# A nanobody against the strand and helix of a HicB antitoxin

The surface considered here consists of a short beta strand, a neighbouring helix and the loops beside them, on a type II toxin-antitoxin system HicB family antitoxin from Actinomycetota. The strand offers backbone groups for hydrogen bonding, while the helix mixes acidic and hydrophobic side chains. All structures and binding effects described here are computed, not measured, and may be mistaken.

Target sequence, possibly a single domain of the protein: MTEYTIVIEEAGTNLAGYVIGLDGVITTGNTVDQVIENMREAIPFHLEGMGLHGDQRPRALPIVKTIQIAS

Starting nanobody: QVQLVESGGGLVQAGGSLRLSCAASGAISDINYLTWFRQAPGKEREFVAAVRTDRYVITYLPSVKGRFTISRDNAKNTVYLQMSSLKPEDTAVYYCGGLIRGRGPSEENYDYWGQGTQVTVSS

This is the structural model for those sequences.
Amino acid sequence: MTEYTIVIEEAGTNLAGYVIGLDGVITTGNTVDQVIENMREAIPFHLEGMGLHGDQRPRALPIVKTIQIAS
Amino acid sequence: QVQLVESGGGLVQAGGSLRLSCAASGAISDINYLTWFRQAPGKEREFVAAVRTDRYVITYLPSVKGRFTISRDNAKNTVYLQMSSLKPEDTAVYYCGGLIRGRGPSEENYDYWGQGTQVTVSS
């Protein structure tokens, strides 16, 4: 089992997701769960498509932090 | 029983743009993904971009992300590949493939192929 970090952001009337360290995978959905379920299909689909050319998933999980800045 | 017809190829200078179209007709409800592949002389057919037919799921070959945009017009059953910032290494015959639900994206799994459209990028 390989872990992937998904960033989900508002995209007008729905949500859009992308994968940190895995360029070229984009999904949308009306809920976070929908975006994630679409990613469960899209990521292996993308990796299989790329595997014919040797390019693969990121080597390690990114470190993601949230910081607060006074404004 | 599905027909795929590509169009929009041509000769363009490096840095230029082309828009490819893949029009689908027939029993298209069986198709889960419409995918662009390309094949340069002496090379294997290479995955370029795919879009899912019933929801917004898009994947790109990393070397074309940011330069190529795949999109679809559901009313016309047409998928487009907008190519920008073209480079000589983008020269290839571009094929549209139709992937039946439940199969992976390896080229041998596609049941439907278009005839191809030539894209030539001169330096």
């Amino acid at each position: 089992m390989t872990e992937y970090t998904i960033v989900i952001e508002e995209a007008g009337t729905n949500l859009a997701g992308y994968v940190i360290g895995l360029d070229g995978v984009i999904t949308t959905g009306n809920t976070v769960d929908q975006v994630i379920e679409n990613m469960r299909e899209a990521i292996p689909f993308h990796l299989e498509g790329m595997g014919l050319h040797g390019d693969q998933r990121p080597r390690a999980l990114p470190i993601v932090k949230t910081i607060q800045i006074a404004s | 029983q599905v027909q795929l017809v590509e169009s929009g190829g041509g000769l363009v200078q490096a840095g230029g743009s082309l828009r490819l179209s893949c029009a689908a007709s027939g029993a298209i409800s069986d198709i889960n993904y419409l995918t662009w592949f390309r094949q340069a002389p002496g090379k294997e057919r290479e995955f370029v971009a795919a879009v899912r037919t019933d929801r917004y799921v898009i994947t790109y070959l990393p070397s074309v992300k940011g330069r190529f945009t795949i999109s679809r017009d559901n009313a016309k059953n047409t998928v487009y590949l907008q190519m920008s910032s073209l480079k000589p290494e983008d020269t290839a015959v571009y094929y549209c493939g139709g992937l039946i639900r439940g199969r992976g994206p390896s080229e041998e799994n596609y049941d439907y192929w278009g005839q191809g459209t030539q894209v030539t990028v001169s330096s």

Residues are numbered sequentially along each chain, not by an antibody scheme. Every swap is in the binder, and each round is compared with the working design, the best so far. The starting nanobody cannot be placed reliably on the target.

## The three binder loops

Round 1 combines I58→P in CDR2 with P105→Y in CDR3, and predicted binding is reduced. Proline removes a backbone hydrogen-bond donor at one site, while tyrosine adds bulk at the other. Neither design docks convincingly, so contacts cannot explain the difference.

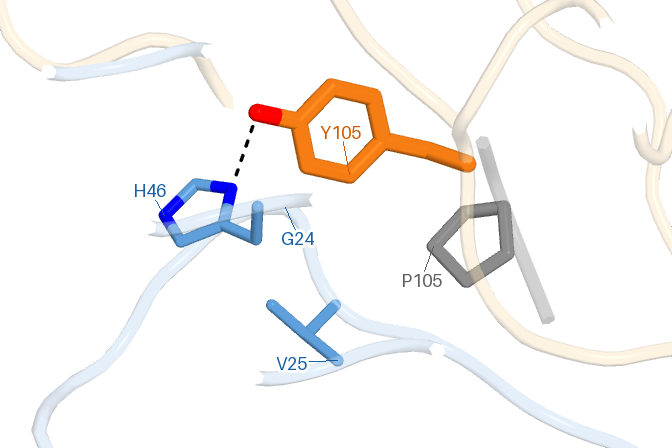
P105→Y near target G24, V25 and H46, with the old binder laid onto the new pose, the old side chain gray, the new one orange and target residues blue. Dashes in these pictures mark polar contacts in a single prediction; some don't hold up in repeat predictions, and the text doesn't count them.

In round 2, I28→T in CDR1 and I58→M leave predicted binding essentially unchanged. One site becomes more polar and the other more flexible, but the placement remains uncertain and the starting design stays.

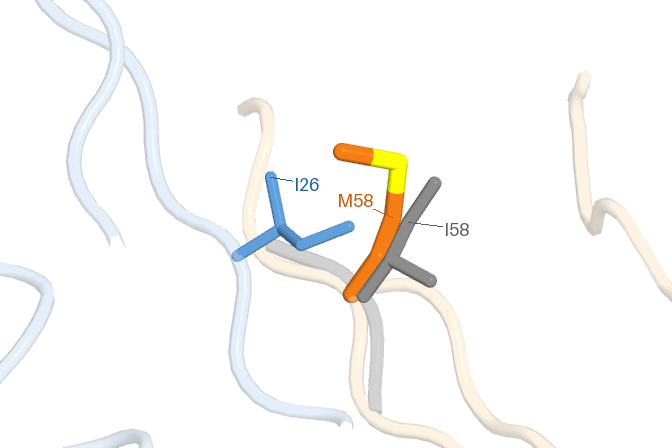
I58→M beside target I26.

Round 3, with N32→P in CDR1 and V57→P in CDR2, is disfavored by the calculation. Two prolines may restrict the loops unhelpfully, though there is no dependable complex in which to check this.

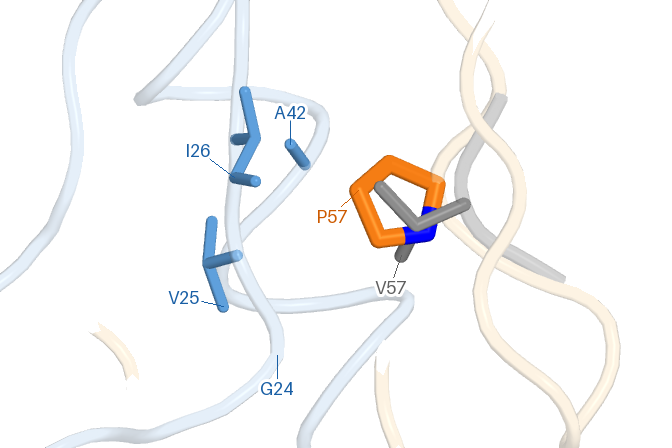
V57→P near target G24, V25, I26 and A42, with the old binder laid onto the new pose.

Y33→M in CDR1 and G104→D in CDR3 make round 4 a poorer predicted binder. The pair removes an aromatic ring and adds a negative charge, and the binding position is still unresolved.

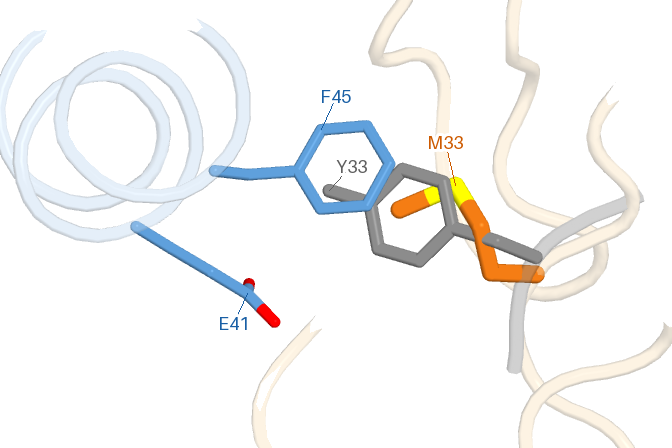
Y33→M with target E41 and F45.

Round 5 introduces G104→S and S106→R, both in CDR3, and the modelled interface improves. The nanobody now takes up a well-defined position. Binder S104 hydrogen-bonds to target E48 with a side chain that glycine lacks, while R106 only grazes target E48 and H53. A hydroxyl and a nearby positive charge both plausibly suit this acidic spot, so neither swap gets sole credit. Both enter the working design.

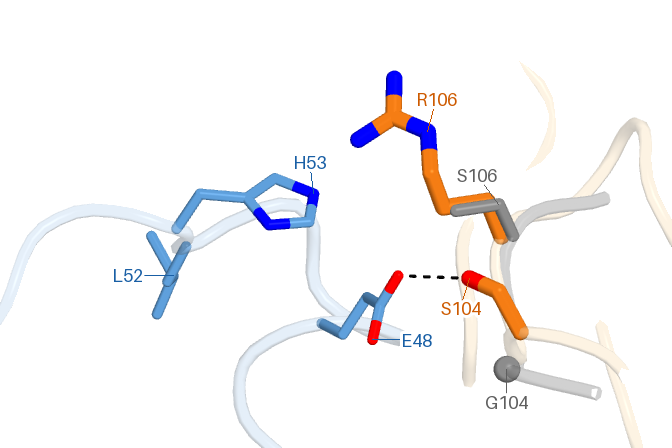
G104→S and S106→R with target E48, L52 and H53.

## The helix face and the adjoining strand

Round 6 tries I58→F and P105→Q, and predicted binding is about the same. Binder residue 58 keeps its backbone hydrogen bond to target I26, and the new ring also rests against that residue. Binder P105 lies against target F45, E48 and G49; glutamine stays on this patch and adds hydrogen bonds to the F45 backbone and to E48.

Elsewhere, binder R103 gains a salt bridge to target E41, but binder T59 loses its hydrogen bond to target H46, among other shifts. Gains and losses appear to cancel, and the swaps are not kept.

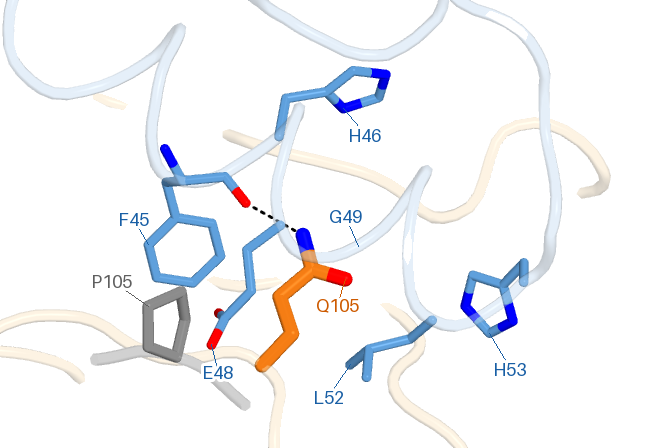
P105→Q among target F45, H46, E48, G49, L52 and H53.

With Y33→F and T59→I in round 7, the modelled interface deteriorates. In the working design, binder Y33 hydrogen-bonds to target E41 and leans on E41 and F45, while T59, in CDR2, sits against target F45 and H46 and hydrogen-bonds to the latter. Both swaps remove a hydroxyl, and the variant no longer docks reliably. Either missing polar group could be responsible.

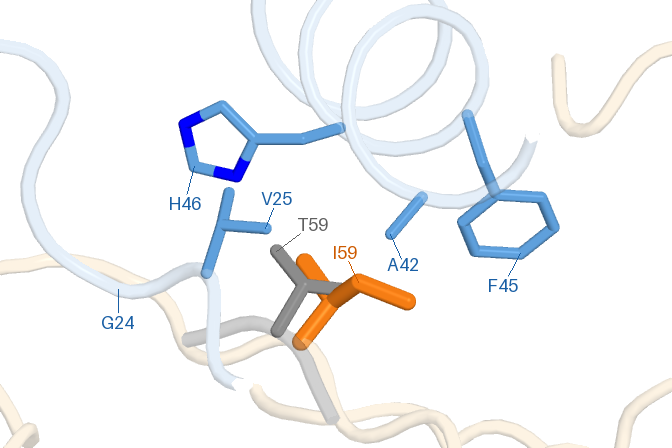
T59→I with target G24, V25, A42, F45 and H46.

Round 8 pairs Y33→Q with L99→I in CDR3, and predicted binding is reduced. Both original residues touch target F45. Glutamine can hydrogen-bond but lacks tyrosine's broad ring, and isoleucine branches closer to the backbone than leucine. Poorer coverage of F45 may be why the placement becomes uncertain.

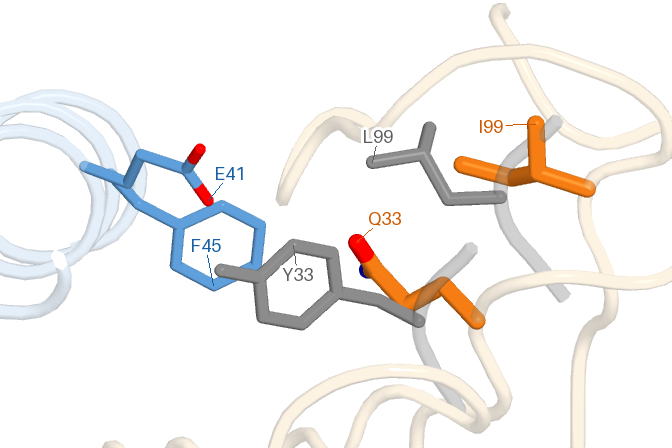
Y33→Q and L99→I with target E41 and F45.

The calculation disfavors round 9, which makes T59→H and Y110→I. Binder Y110, in CDR3, only brushes target F45, whereas T59 fits against both F45 and H46. Histidine may be too large there, although Y110 could also support its own loop. No trustworthy pose remains.

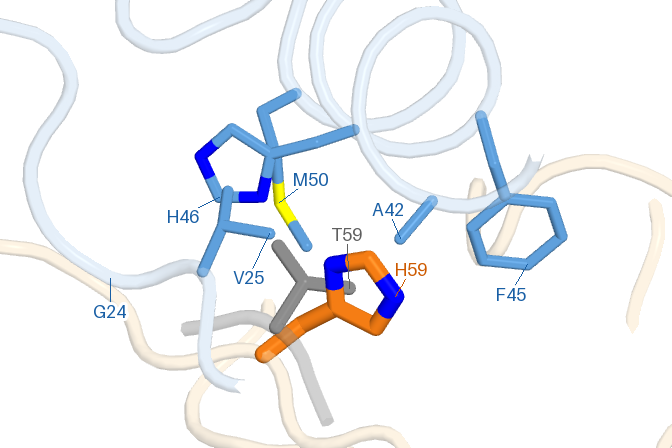
T59→H with target G24, V25, A42, F45, H46 and M50.

Round 10 brings R55→H in CDR2 together with P105→L and is a much poorer predicted binder. Histidine may not reach target N38, to which binder R55 hydrogen-bonds. Leucine gives up the rigid proline ring that lies on target F45, E48 and G49. The docking becomes unreliable, but since round 6 tolerates glutamine at 105, proline itself does not seem indispensable.

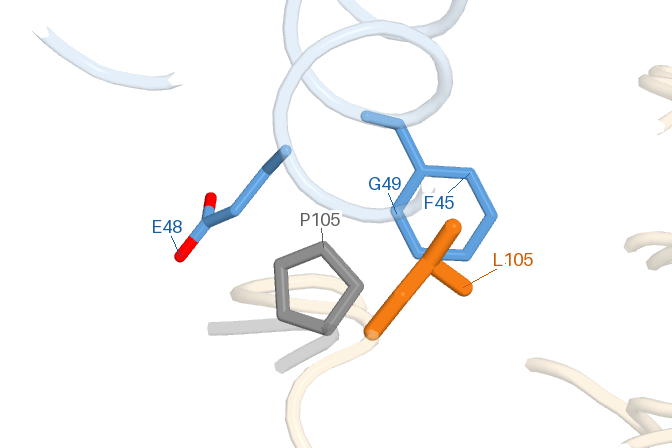
P105→L with target F45, E48 and G49.

For I58→V and T59→Q in round 11, predicted binding falls sharply and the pose is no longer clear. Valine should still be able to make the backbone bond from binder 58 to target I26. Suspicion therefore leans toward the longer glutamine crowding target F45 and H46, though the pair does not isolate it.

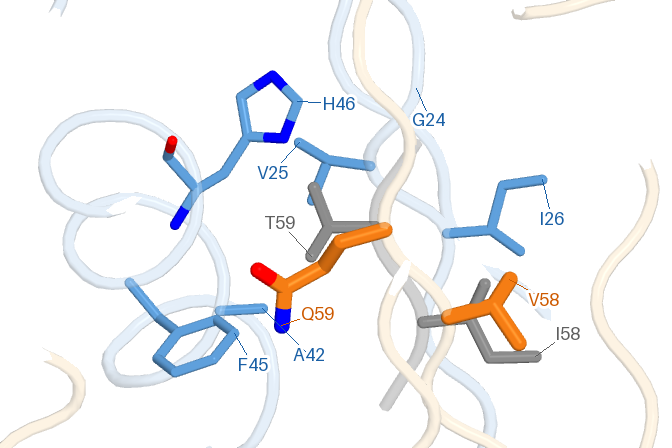
I58→V and T59→Q with target G24, V25, I26, A42, F45 and H46.

Round 12, T35→P in CDR1 with R52→Y in CDR2, is strongly disfavored by the calculation. Binder R52 lies along target E41 and forms a salt bridge that neutral tyrosine cannot reproduce. T35 has only marginal contact with target F45, but proline could distort the binder's own strand. The variant finds no dependable position.

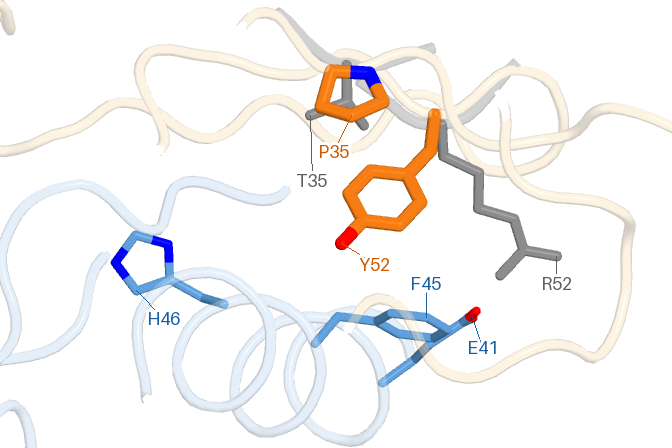
T35→P and R52→Y with target E41, F45 and H46.

## CDR2 and its neighbours

Round 13 makes D30→T in CDR1 and V57→I, and predicted binding is improved. Binder residue 30 has no lasting target contact before or after. V57 touches target T27, N38 and A42, while I57 touches N38, E41 and A42, shifting its contacts toward the helix. The extra carbon may fill this space better, although removing a negative charge at 30 could also help against an acidic target. Both swaps are carried forward.

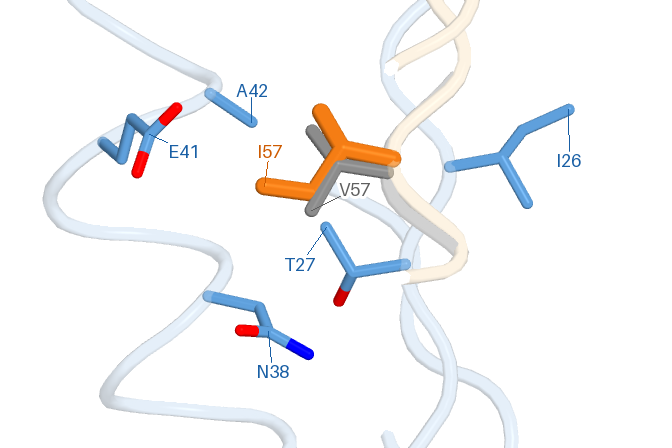
V57→I with target I26, T27, N38, E41 and A42.

In round 14, R55→K and I58→N cause the modelled interface to deteriorate markedly. Binder 55 trades its hydrogen bond to target N38 for a salt bridge to E41, and binder R52 stops lying against E41. N58 keeps the backbone bond to target I26. Lysine may compete with R52, or asparagine may be a poor neighbour for hydrophobic I26, but these contacts do not fully explain so large a drop.

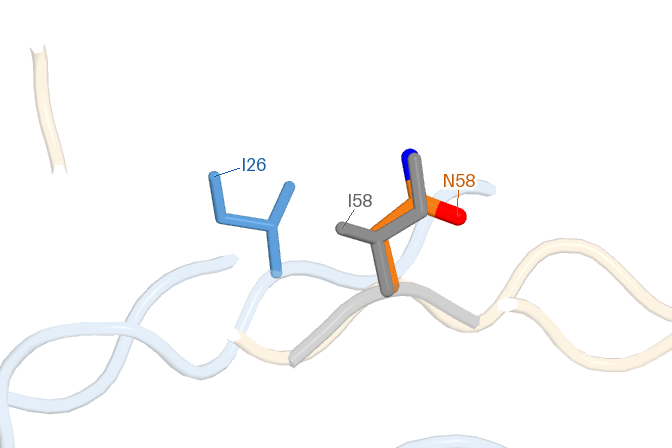
I58→N beside target I26.

Y33→I and I57→Q make round 15 a far poorer predicted binder, without a reliable pose. Isoleucine at 33 has neither the hydroxyl for target E41 nor the ring for F45. Glutamine at 57 puts a polar amide where hydrocarbon meets target N38, E41 and A42. Either mismatch could contribute.

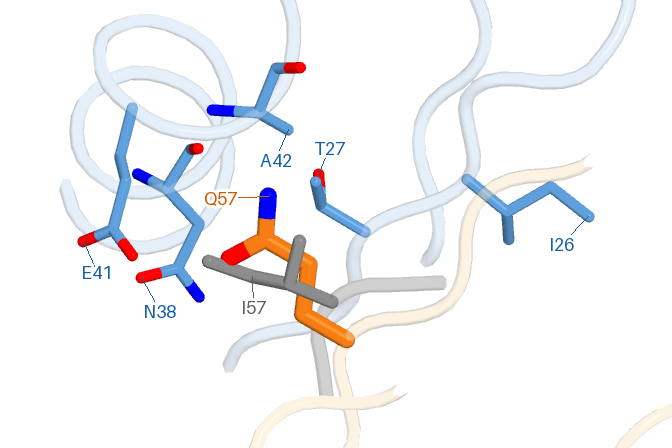
I57→Q near target I26, T27, N38, E41 and A42, with the variant laid onto the earlier design's pose.

Round 16 combines D54→T and Y56→G in CDR2, and predicted binding improves greatly. Binder 54 makes no persistent target contact in either form. Glycine at 56 gives up tyrosine's side-chain contact with target T28 but retains the backbone hydrogen bond to it. Binder R55 now rests on target N38, and R103 lies against and salt-bridges target E41, while L99 leaves F45.

Glycine may let the turn settle more comfortably, and losing the aspartate may ease repulsion from the acidic helix. Their shares cannot be separated, and both join the working design.

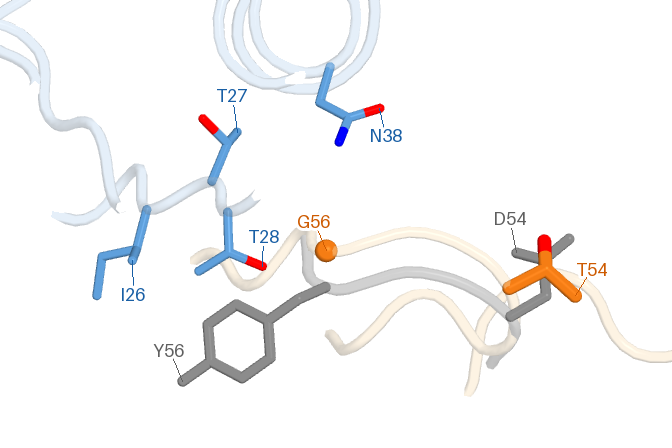
D54→T and Y56→G with target I26, T27, T28 and N38.

## The strand edge and the end of the helix

Round 17 tests I58→L and S104→R, with no appreciable change in predicted binding. The backbone bond to target I26 persists, and binder R104 replaces serine's hydrogen bond to target E48 with a salt bridge and side-chain contact. Binder L99 regains target F45, but binder P62, K65 and R103 lose their close contacts with target M50, D23 and E41 respectively. These losses may offset the new charge pair, and the working design stays.

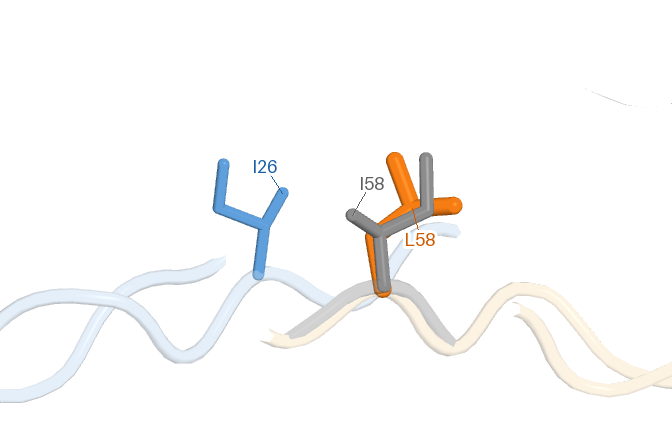
I58→L beside target I26.

Round 18, with T59→K and R106→D, is heavily disfavored by the calculation. Lysine puts a long, charged chain where binder T59 nestles against target F45 and H46. Aspartate reverses the charge at 106, which lies at the fringe of target E48 and H53. Crowding and repulsion are both plausible reasons why the placement becomes uncertain.

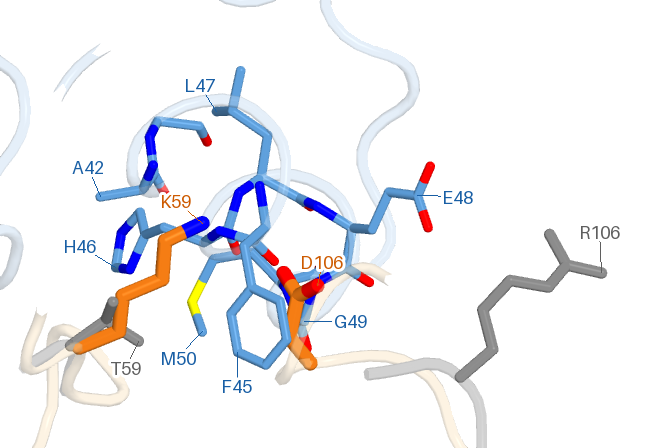
T59→K and R106→D near target F45, H46, E48, G49 and M50, with the variant laid onto the earlier design's pose.

## What this surface asks of a binder

The best design overall comes from round 16 and carries D30→T, D54→T, Y56→G, V57→I, G104→S and S106→R. It is a far better predicted binder than the start, with a confidently modelled interface.

Final nanobody: QVQLVESGGGLVQAGGSLRLSCAASGAISTINYLTWFRQAPGKEREFVAAVRTTRGIITYLPSVKGRFTISRDNAKNTVYLQMSSLKPEDTAVYYCGGLIRGRSPREENYDYWGQGTQVTVSS

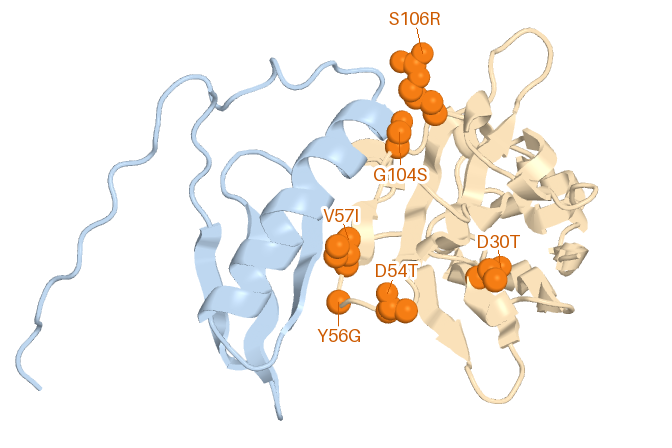
The whole final complex, with the target pale blue, the binder pale orange and the side chains that differ from the start as orange spheres.

Along the target strand, the predictions favor backbone pairing: binder G56 with target T28, I58 with I26, and Y60 with G24. Position 56 needs no side chain. Position 58 accepts isoleucine, leucine or phenylalanine in the pairs tried, whereas proline would remove its backbone donor.

On the helix, they favor enclosing target F45 with binder Y33, F47, A50, T59 and P105, with a hydrophobic I57 against target A42. Binder framework residues F47, L61 and P62 cover target M50. The acidic positions call for donors and positive charge: binder Y33, R52 and R103 for target E41, and serine or arginine at 104 for target E48. Binder R55 covers target N38.

Because every swap comes in a pair, the cautions are inferences. The predictions favor keeping tyrosine at 33, compact threonine at 59 and arginine at 52 and 55, since every variant replacing one of them fares worse. They also argue against glutamine or proline at 57 and acidic residues at 104 or 106. An extra salt bridge alone does not ensure better predicted binding, so judge it together with the contacts it may displace.